Side-chain swaps in a minibinder against a DIM6/NTAB family flavoprotein oxygenase

A tyrosine on a helix of the target, a bacterial flavoprotein oxygenase of the DIM6/NTAB family, offers a binder both an aromatic ring and a hydrogen-bonding hydroxyl. The 74-residue minibinder considered here meets it with its fourth helix and C-terminal tail. All structures and binding effects below are predicted by computation, and none is measured.

Target sequence: MLIDFAGLKPVEAYEWMSSLIVPRPIAWVSTLDAQGRANLAPFSFFQMVTGKPPTLLICPLLQRGGKLKDTVLNIDERGEFVVNLAAPAQAAQLNETSFPFEAGVSEFEACGVTAAPSQRVAPPRVAAAAASFECKLAMLEPYPRHAPSCHLVLGEVLVAHVQDDLLDADGKLDPGKVDLLFRMGGEWYGRSINAANFTLPRPR

Starting binder: MSRFERLFARMRKRFPNASEESAARVRRNLERYLDHHPGEMAEIESWFADDVEPESEAGENADRMLIFLLDPIN

Here is the predicted structure of the unmutated complex.
């Protein structure tokens, strides 16, 4: 079947793309507002960009009513954020943090998520996250420029926290122990489990 | 029809090719949202009024609201 996107309404195009561009990793992003209050929200338009410098991308959508999400406002104000990676056990908490709470309500408190201090940036990390990337802002741009529906946010990774149970006896990351929550289409989530993975050597 | 049902009927016109399951998700999430933000109903209704042009600011907000109701993340 051929899908002509020019004939689709925006929400129909969104449903097709978000159902086909899967699995998506989830950035569970913590930030601070100007008053030092912690915010926490999930974004599944997220990926690694490059290793030199170590850089990741998140693409927050505009809020209903065309306003910026608190995450974007906080990143713009402070230039710092934390990307937390959730394990499957945290799925219900992560989903709850997507609720549009009133301004000034911290999702850490509202959803019972335990914070831990970061080392290089002011926003806290999620204590139980499988891993956390402490980031400084490298780029914040609306897209499209003239009638934006999202922002492109690049973060340079300064440090990462990694739970010890992801490491082997030598302190190296064990790919077989990486079990992270990801998004599928609709309300579907999935997990990265070793039994579903395989390796391929480089050709030639 | 209730005020809520009239709003959802107007919303439904903006995604006519979506499945009944997607429409049910939007309806459920609209109901939950309005239970927690009852004061926003009039503003939301203004975005879905019959005379709103799709490419207007209100029409853009209608699209953002529908995507928000369809997908709990982003």
């Amino acid at each position: 079947m051929l899908i002509d996107f020019a004939g689709l309404k925006p929400v129909e195009a969104y449903e097709w793309m978000s159902s086909l561009i899967v699995p998506r990793p989830i950035a569970w992003v913590s930030t601070l507002d100007a008053q030092g209050r912690a915010n926490l929200a999930p974004f599944s338009f997220f990926q690694m960009v490059t290793g030199k410098p170590p850089t990741l991308l998140i693409c927050p959508l505009l809020q209903r009513g065309g306003k910026l999400k608190d995450t974007v406002l906080n990143i713009d104000e402070r230039g710092e954020f934390v990307v937390n990676l959730a394990a499957p056990a945290q799925a219900a908490q992560l989903n709850e943090t997507s609720f549009p709470f009133e301004a000034g309500v911290s999702e850490f408190e509202a959803c019972g998520v335990t914070a831990a201090p970061s080392q290089r940036v002011a926003p806290p990390r999620v204590a139980a996250a499988a891993a956390s990337f402490e980031c400084k802002l490298a780029m914040l741009e609306p897209y499209p420029r003239h009638a934006p529906s999202c922002h492109l946010v690049l973060g340079e990774v300064l440090v990462a926290h990694v739970q010890d149970d992801l490491l082997d006896a030598d302190g190296k990351l064990d790919p077989g122990k990486v079990d992270l929550l990801f998004r599928m289409g609709g309300e579907w989530y999935g997990r990265s489990i070793n039994a579903a993975n395989f390796t391929l050597p480089r050709p030639r | 029809m209730s005020r809520f049902e009239r709003l959802f009927a107007r919303m439904r016109k903006r995604f006519p090719n979506a499945s009944e399951e997607s429409a049910a998700r939007v309806r459920r999430n609209l109901e939950r949202y309005l239970d927690h933000h009852p004061g926003e109903m009039a503003e939301i209704e203004s975005w879905f009024a019959d005379d709103v042009e799709p490419e207007s600011e209100a029409g853009e907000n209608a699209d953002r609201m529908l995507i928000f109701l369809l997908d709990p993340i982003n």

Each mutant is built from and compared with the current lead, initially the starting binder. Swapped residues always belong to the binder, and their partners are marked as the target's.

(1) The first mutant is R32→V + E40→D + I67→Y. In helix 2, R32 forms a salt bridge with target E96 and lies against target F99. In helix 3, E40 pairs with target R64, and in helix 4, I67 rests on target V11 and Y14. Predicted affinity is essentially flat, and the lead is unchanged. V32 and D40 make no lasting contact, while Y67 adds target P10 and binder S19 gains a hydrogen bond to target E15. These gains may offset the two lost salt bridges, or the bridges may contribute little.

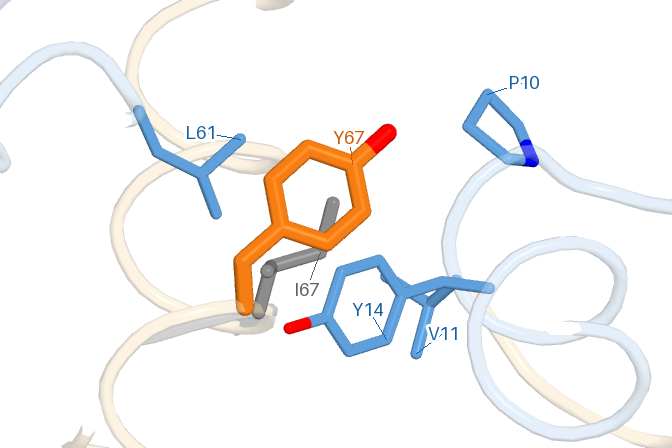
I67→Y beside target P10, V11, Y14 and L61, with the old side chain gray, the new one orange and target residues blue. Throughout, dashed lines are the polar contacts of just the one model drawn; the text goes by what most predictions agree on, which may be fewer bonds.

(2) N74→M alters the binder's last residue. The asparagine hydrogen-bonds to target Y14 and S44 and to the backbone of target S44 and F45. It also lies against target F45 and L61, and its own backbone bonds to target L61 and K69. Predicted binding resembles that of the current lead, which is retained. Methionine keeps only the bond to target K69 but fits against target Y14, S44, F45 and L61. Elsewhere, binder E40 loses its salt bridge and binder R64 its bond to the target P148 backbone. Packing by the flexible side chain probably compensates for the missing hydrogen bonds.

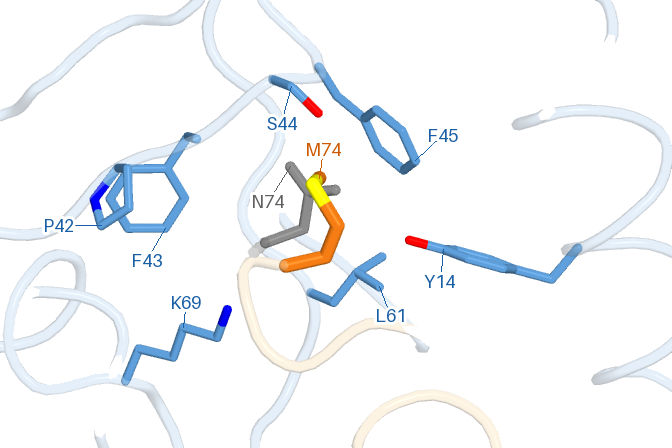
N74→M among target Y14, S44, F45, L61 and K69.

(3) R28→M replaces a helix 2 arginine that forms a salt bridge with target E187. The swap leaves the modelled interaction much as it is and is not carried forward. Methionine only grazes target E187, suggesting that the charge pair adds little, as is common where water competes for both partners.

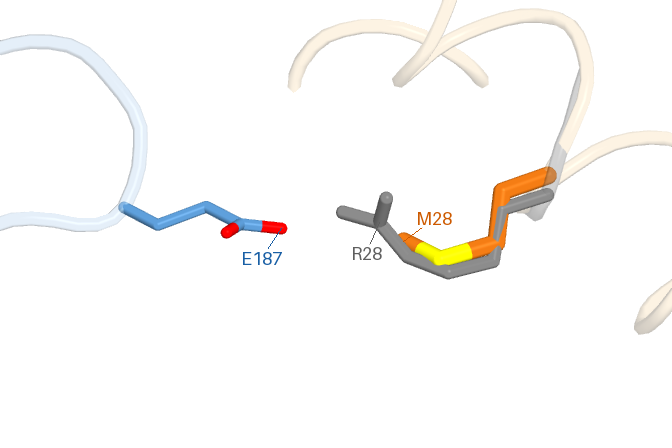
R28→M next to target E187.

(4) N17→Y + R32→W + N74→Y introduces three aromatic residues. Loop residue N17 hydrogen-bonds to target E12 through both side chain and backbone, R32 engages target E96 and F99, and N74 holds its polar network around target S44. Taken together, the swaps are predicted to disfavor binding strongly, and the lead stands. Y17 loses the side-chain bond and W32 the salt bridge, while Y74 touches only target L61 and K69. Binder E40 and I73 also lose their contacts with target R64 and R183, respectively. Tyrosine may be too bulky for position 74, although its share of the loss is not isolated.

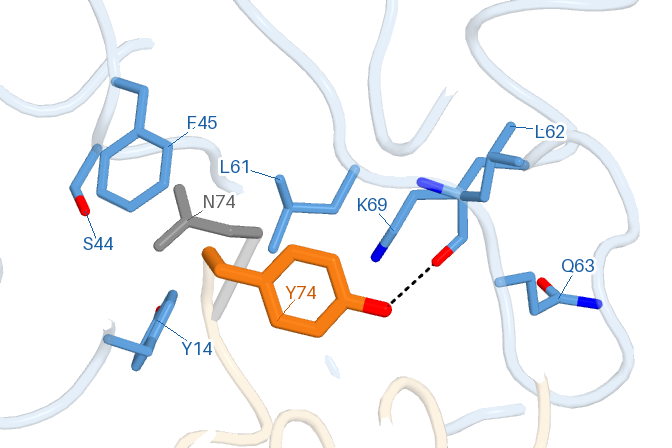
N74→Y with target Y14, S44, F45, L61 and K69.

(5) R28→G removes the side chain that pairs with target E187. In the model, the mutant behaves as a binder roughly equivalent to the current lead, which stays. Glycine makes no persistent target contact, and the salt bridge from binder E40 also lapses. As with methionine, the result implies that the positive charge at position 28 is dispensable.

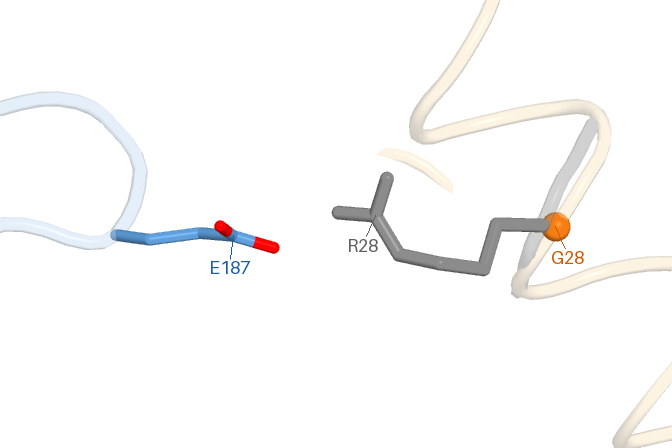
R28→G next to target E187.

(6) N74→L puts leucine in place of the terminal asparagine, with its bonds to target Y14, S44, F45, L61 and K69. With this swap, the binder is expected to bind the target less well, so asparagine remains. Leucine keeps the backbone bond to target K69 and settles against target F43 and S44, giving up target Y14, F45 and L61. Since methionine is tolerated, lost polarity alone is an unlikely explanation. The shorter, branched leucine seems unable to supply the same replacement packing.

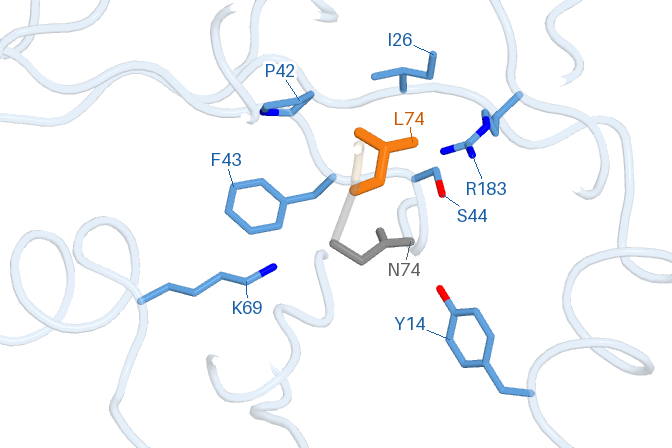
N74→L with target Y14, P42, F43, S44 and K69.

(7) In Y33→W + E40→Q + N74→D, the first swap replaces a helix 2 tyrosine that hydrogen-bonds to target R64 and lies against it and target P100. E40 pairs with the same arginine, and N74 bonds around target S44. Computed affinity registers no clear change, and the lead is kept. W33 contacts target R64, F99 and P100, while Q40 scarcely reaches that arginine. D74 retains target S44, F45 and K69 and adds a salt bridge to target R183. This may balance the losses, which include the contact of binder H36 with target F99 and the bond from binder H37 to target P100.

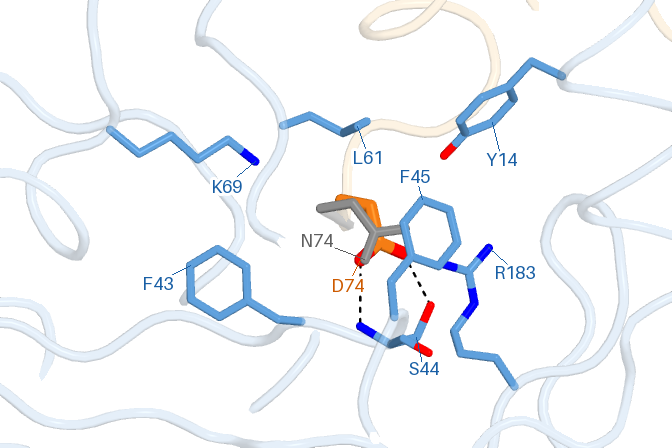
N74→D with target S44, F45, K69 and R183.

(8) D63→P + L66→S + D71→P spans helix 4 and the tail. D63 rests on target P10 and L66 on target V11, while D71 hydrogen-bonds to target Y14 and forms a salt bridge with target R183. Predicted binding trails far behind that of the current lead, and the mutant is dropped. The model cannot place it reliably on the target, so no new contacts can be assigned. Proline may distort the helix or tail, and serine offers less nonpolar surface, but these effects cannot be separated.

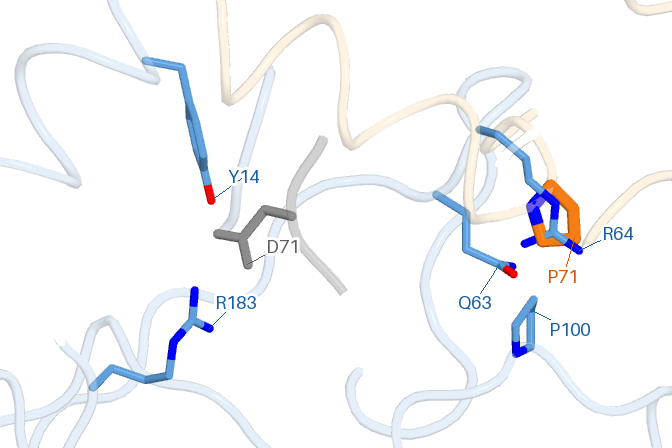
D71→P, overlaid on the current lead's pose, with target Y14, Q63, R64, P100 and R183.

(9) D71→A shortens the tail aspartate that links target Y14 and R183. The swap weakens the predicted interaction and is not kept. Alanine still touches target Y14 but forms neither the hydrogen bond nor the salt bridge. Elsewhere, binder F15 gains contact with target E12, and binder R64 loses its bond to target P148. The likeliest cause is removal of a carboxylate that serves two partners at once.

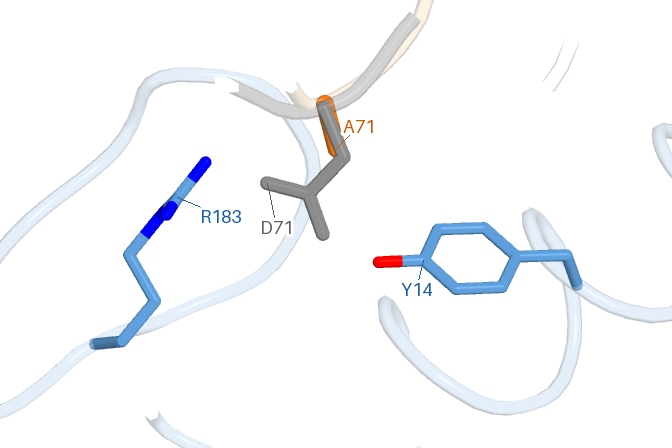
D71→A with target Y14 and R183.

(10) Y33→L + R64→H changes helices 2 and 4. Y33 contacts target R64 and P100, hydrogen-bonding to the former. The binder's own R64 lies along target L62 and G66 and bonds to the target P148 backbone. As a pair, the swaps appear to favor binding in the model, and the mutant becomes the current lead. L33 preserves the packing without the hydrogen bond, and H64 sits against target L62, G66 and S149. Binder S19 gains a bond to target E15, and binder H37 reaches target E102. More compact side chains may suit these target loops, though neither swap can be credited alone.

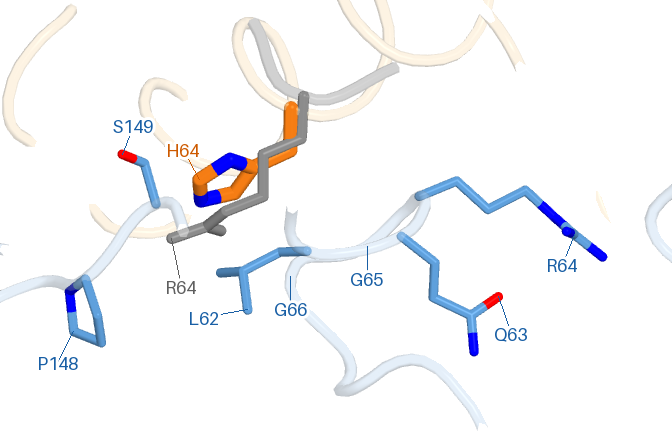
Binder R64→H beside target L62, G66, P148 and S149.

(11) F15→Y + N17→H + I73→W involves three loop positions. In the current lead, F15 touches target V11, N17 contacts target E12, and I73 lies against target P42, S98 and Y189. The mutant is modelled as about equal to the lead and does not replace it. Y15 and H17 keep the existing contacts. W73 additionally reaches target I26, F43, S44, L94 and R183 and hydrogen-bonds to target N95, Y189 and, through its backbone, K69. The contacts do not explain why this wider footprint brings no net gain.

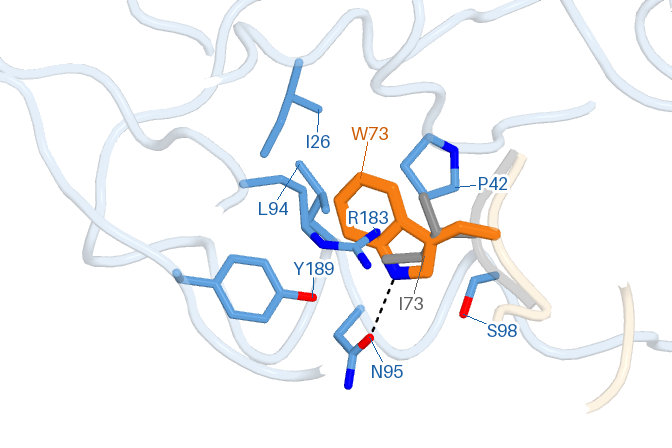
I73→W among target I26, P42, L94, N95, S98, R183 and Y189.

(12) H37→Y lies in the loop after helix 2, where histidine bonds to the target P100 backbone and touches target E102. With tyrosine in place, the binder is predicted to bind better, and it becomes the current lead. Y37 keeps both contacts and adds target F99, while binder N74 gains a backbone-to-backbone bond with target P42. The larger ring plausibly covers more of the target loop without sacrificing a hydrogen-bond donor.

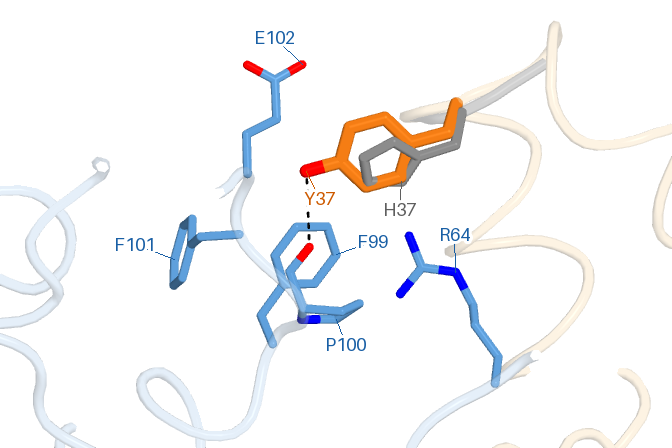
H37→Y beside target R64, F99, P100 and E102.

(13) R25→I + E60→G + F68→L alters helices 2 and 4. In the current lead, R25 rests against target G186 and E187, E60 just brushes target A147, and F68 contacts target R64 and P100. Predicted affinity is up, and all three swaps are carried forward. I25 keeps target E187, G60 has no stable partner, and L68 nestles against target L61, Q63 and R64. Binder Y37 and W47 now touch target R64, and binder H36 bonds to target E102, although binder H64 and L70 lose target G66 and Y14, respectively. The smaller leucine may let the binder close around target R64, but its contribution is not isolated.

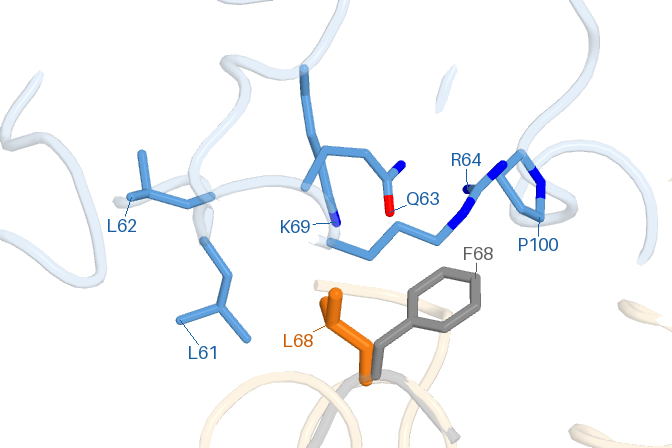
F68→L with target L61, Q63, R64 and P100.

(14) L68→Y returns an aromatic ring to the position where leucine meets target L61, Q63 and R64. Computed binding is similar to that of the current lead, so leucine stays. Tyrosine keeps target Q63 and R64 but not L61. Binder H64 regains target G66, while binder R32 loses target E96 and F99, and binder H36 its bond to target E102. The position apparently accepts a ring, which cautions against attributing the preceding gain to smaller size alone.

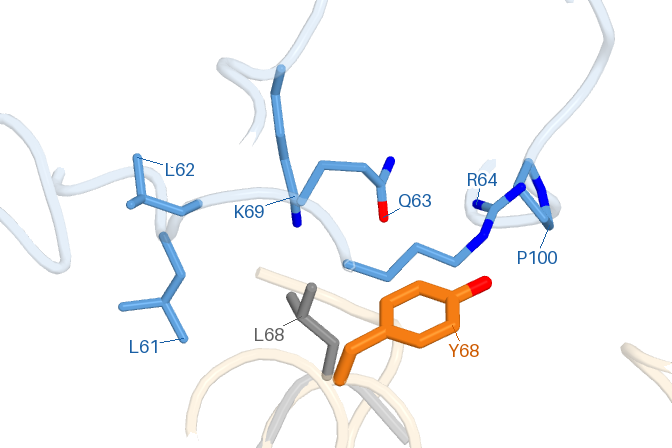
L68→Y with target L61, Q63, R64 and P100.

(15) I25→N exchanges the helix 2 isoleucine lying against target E187 for a small amide. The swap weakens the modelled interaction, and isoleucine is retained. Asparagine still touches target E187, but binder S19 loses a backbone hydrogen bond to target E15. Being more polar and less suited to a helix, asparagine may unsettle helix 2 and the loop before it.

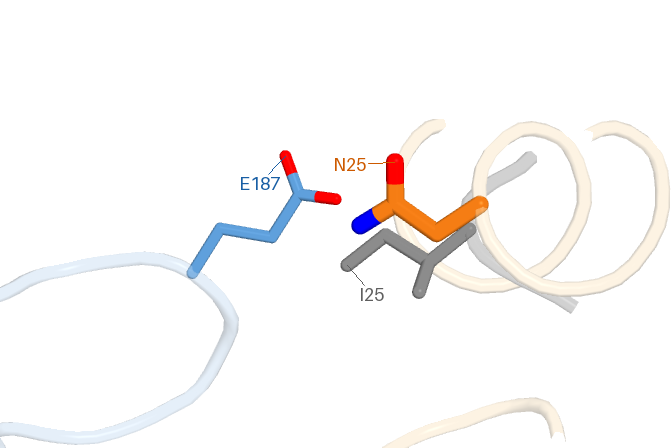
I25→N next to target E187.

(16) R14→K + R28→E + D71→S replaces three charged residues. R14 in helix 1 makes only glancing contact with target K9, R28 pairs with target E187, and D71 links target Y14 and R183. Together, the swaps are predicted to disfavor binding, and the lead stands. K14 remains marginal, E28 brings a negative charge close to target E187, and S71 keeps the bond to target Y14 without the salt bridge. Binder I25, L70 and I73 gain some packing, while binder R32 loses its bridge to target E96. Repulsion at position 28 and lost charge at position 71 are both plausible causes, the latter consistent with D71→A.

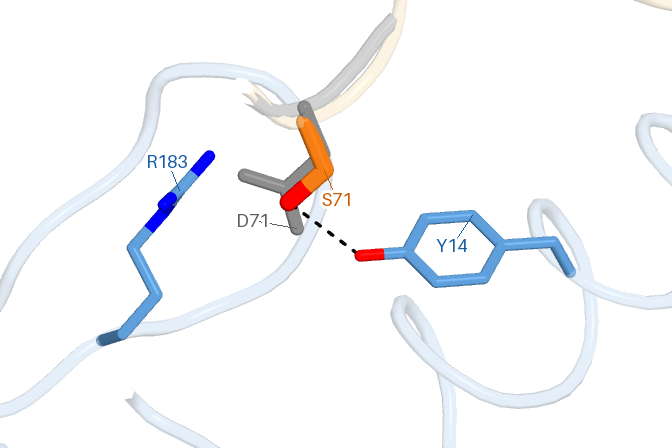
D71→S with target Y14 and R183.

The best design overall is mutant 13, which differs from the start by R25→I + Y33→L + H37→Y + E60→G + R64→H + F68→L. It is predicted to bind far better than the starting binder, and its interface is modelled with confidence.

Final binder: MSRFERLFARMRKRFPNASEESAAIVRRNLERLLDHYPGEMAEIESWFADDVEPESEAGGNADHMLILLLDPIN

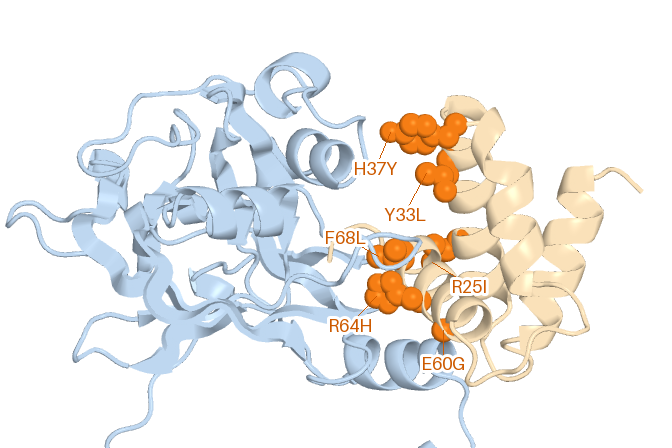
The whole final complex, with the target pale blue, the binder pale orange and side chains that differ from the start as orange spheres.

The predictions favor a binder whose tail supplies aspartate at position 71 for target Y14 and R183, and a residue at position 74 that stays against target S44 and F45. Asparagine does this with hydrogen bonds and methionine by packing, while aspartate is tolerated in combination. Along helix 4, nonpolar side chains at positions 66, 67 and 70 cover target V11. Tyrosine is preferred to histidine at position 37, where it meets the target loop from F99 to E102, and it is the only gain traced to a single swap. Leucine at 33 and 68 around target R64, histidine at 64 beside target L62, and isoleucine at 25 against target E187 belong to favorable combinations, although position 68 also accepts tyrosine.

The salt bridge at position 28 appears optional, and larger rings at 67 or 73 bring no predicted benefit in the combinations examined. The predictions argue against removing the charge at 71, placing leucine at 74 or placing asparagine at 25. With less certainty, because these occur only alongside other swaps, they also disfavor tyrosine at 74, an acidic residue facing target E187, and proline at 63 or 71.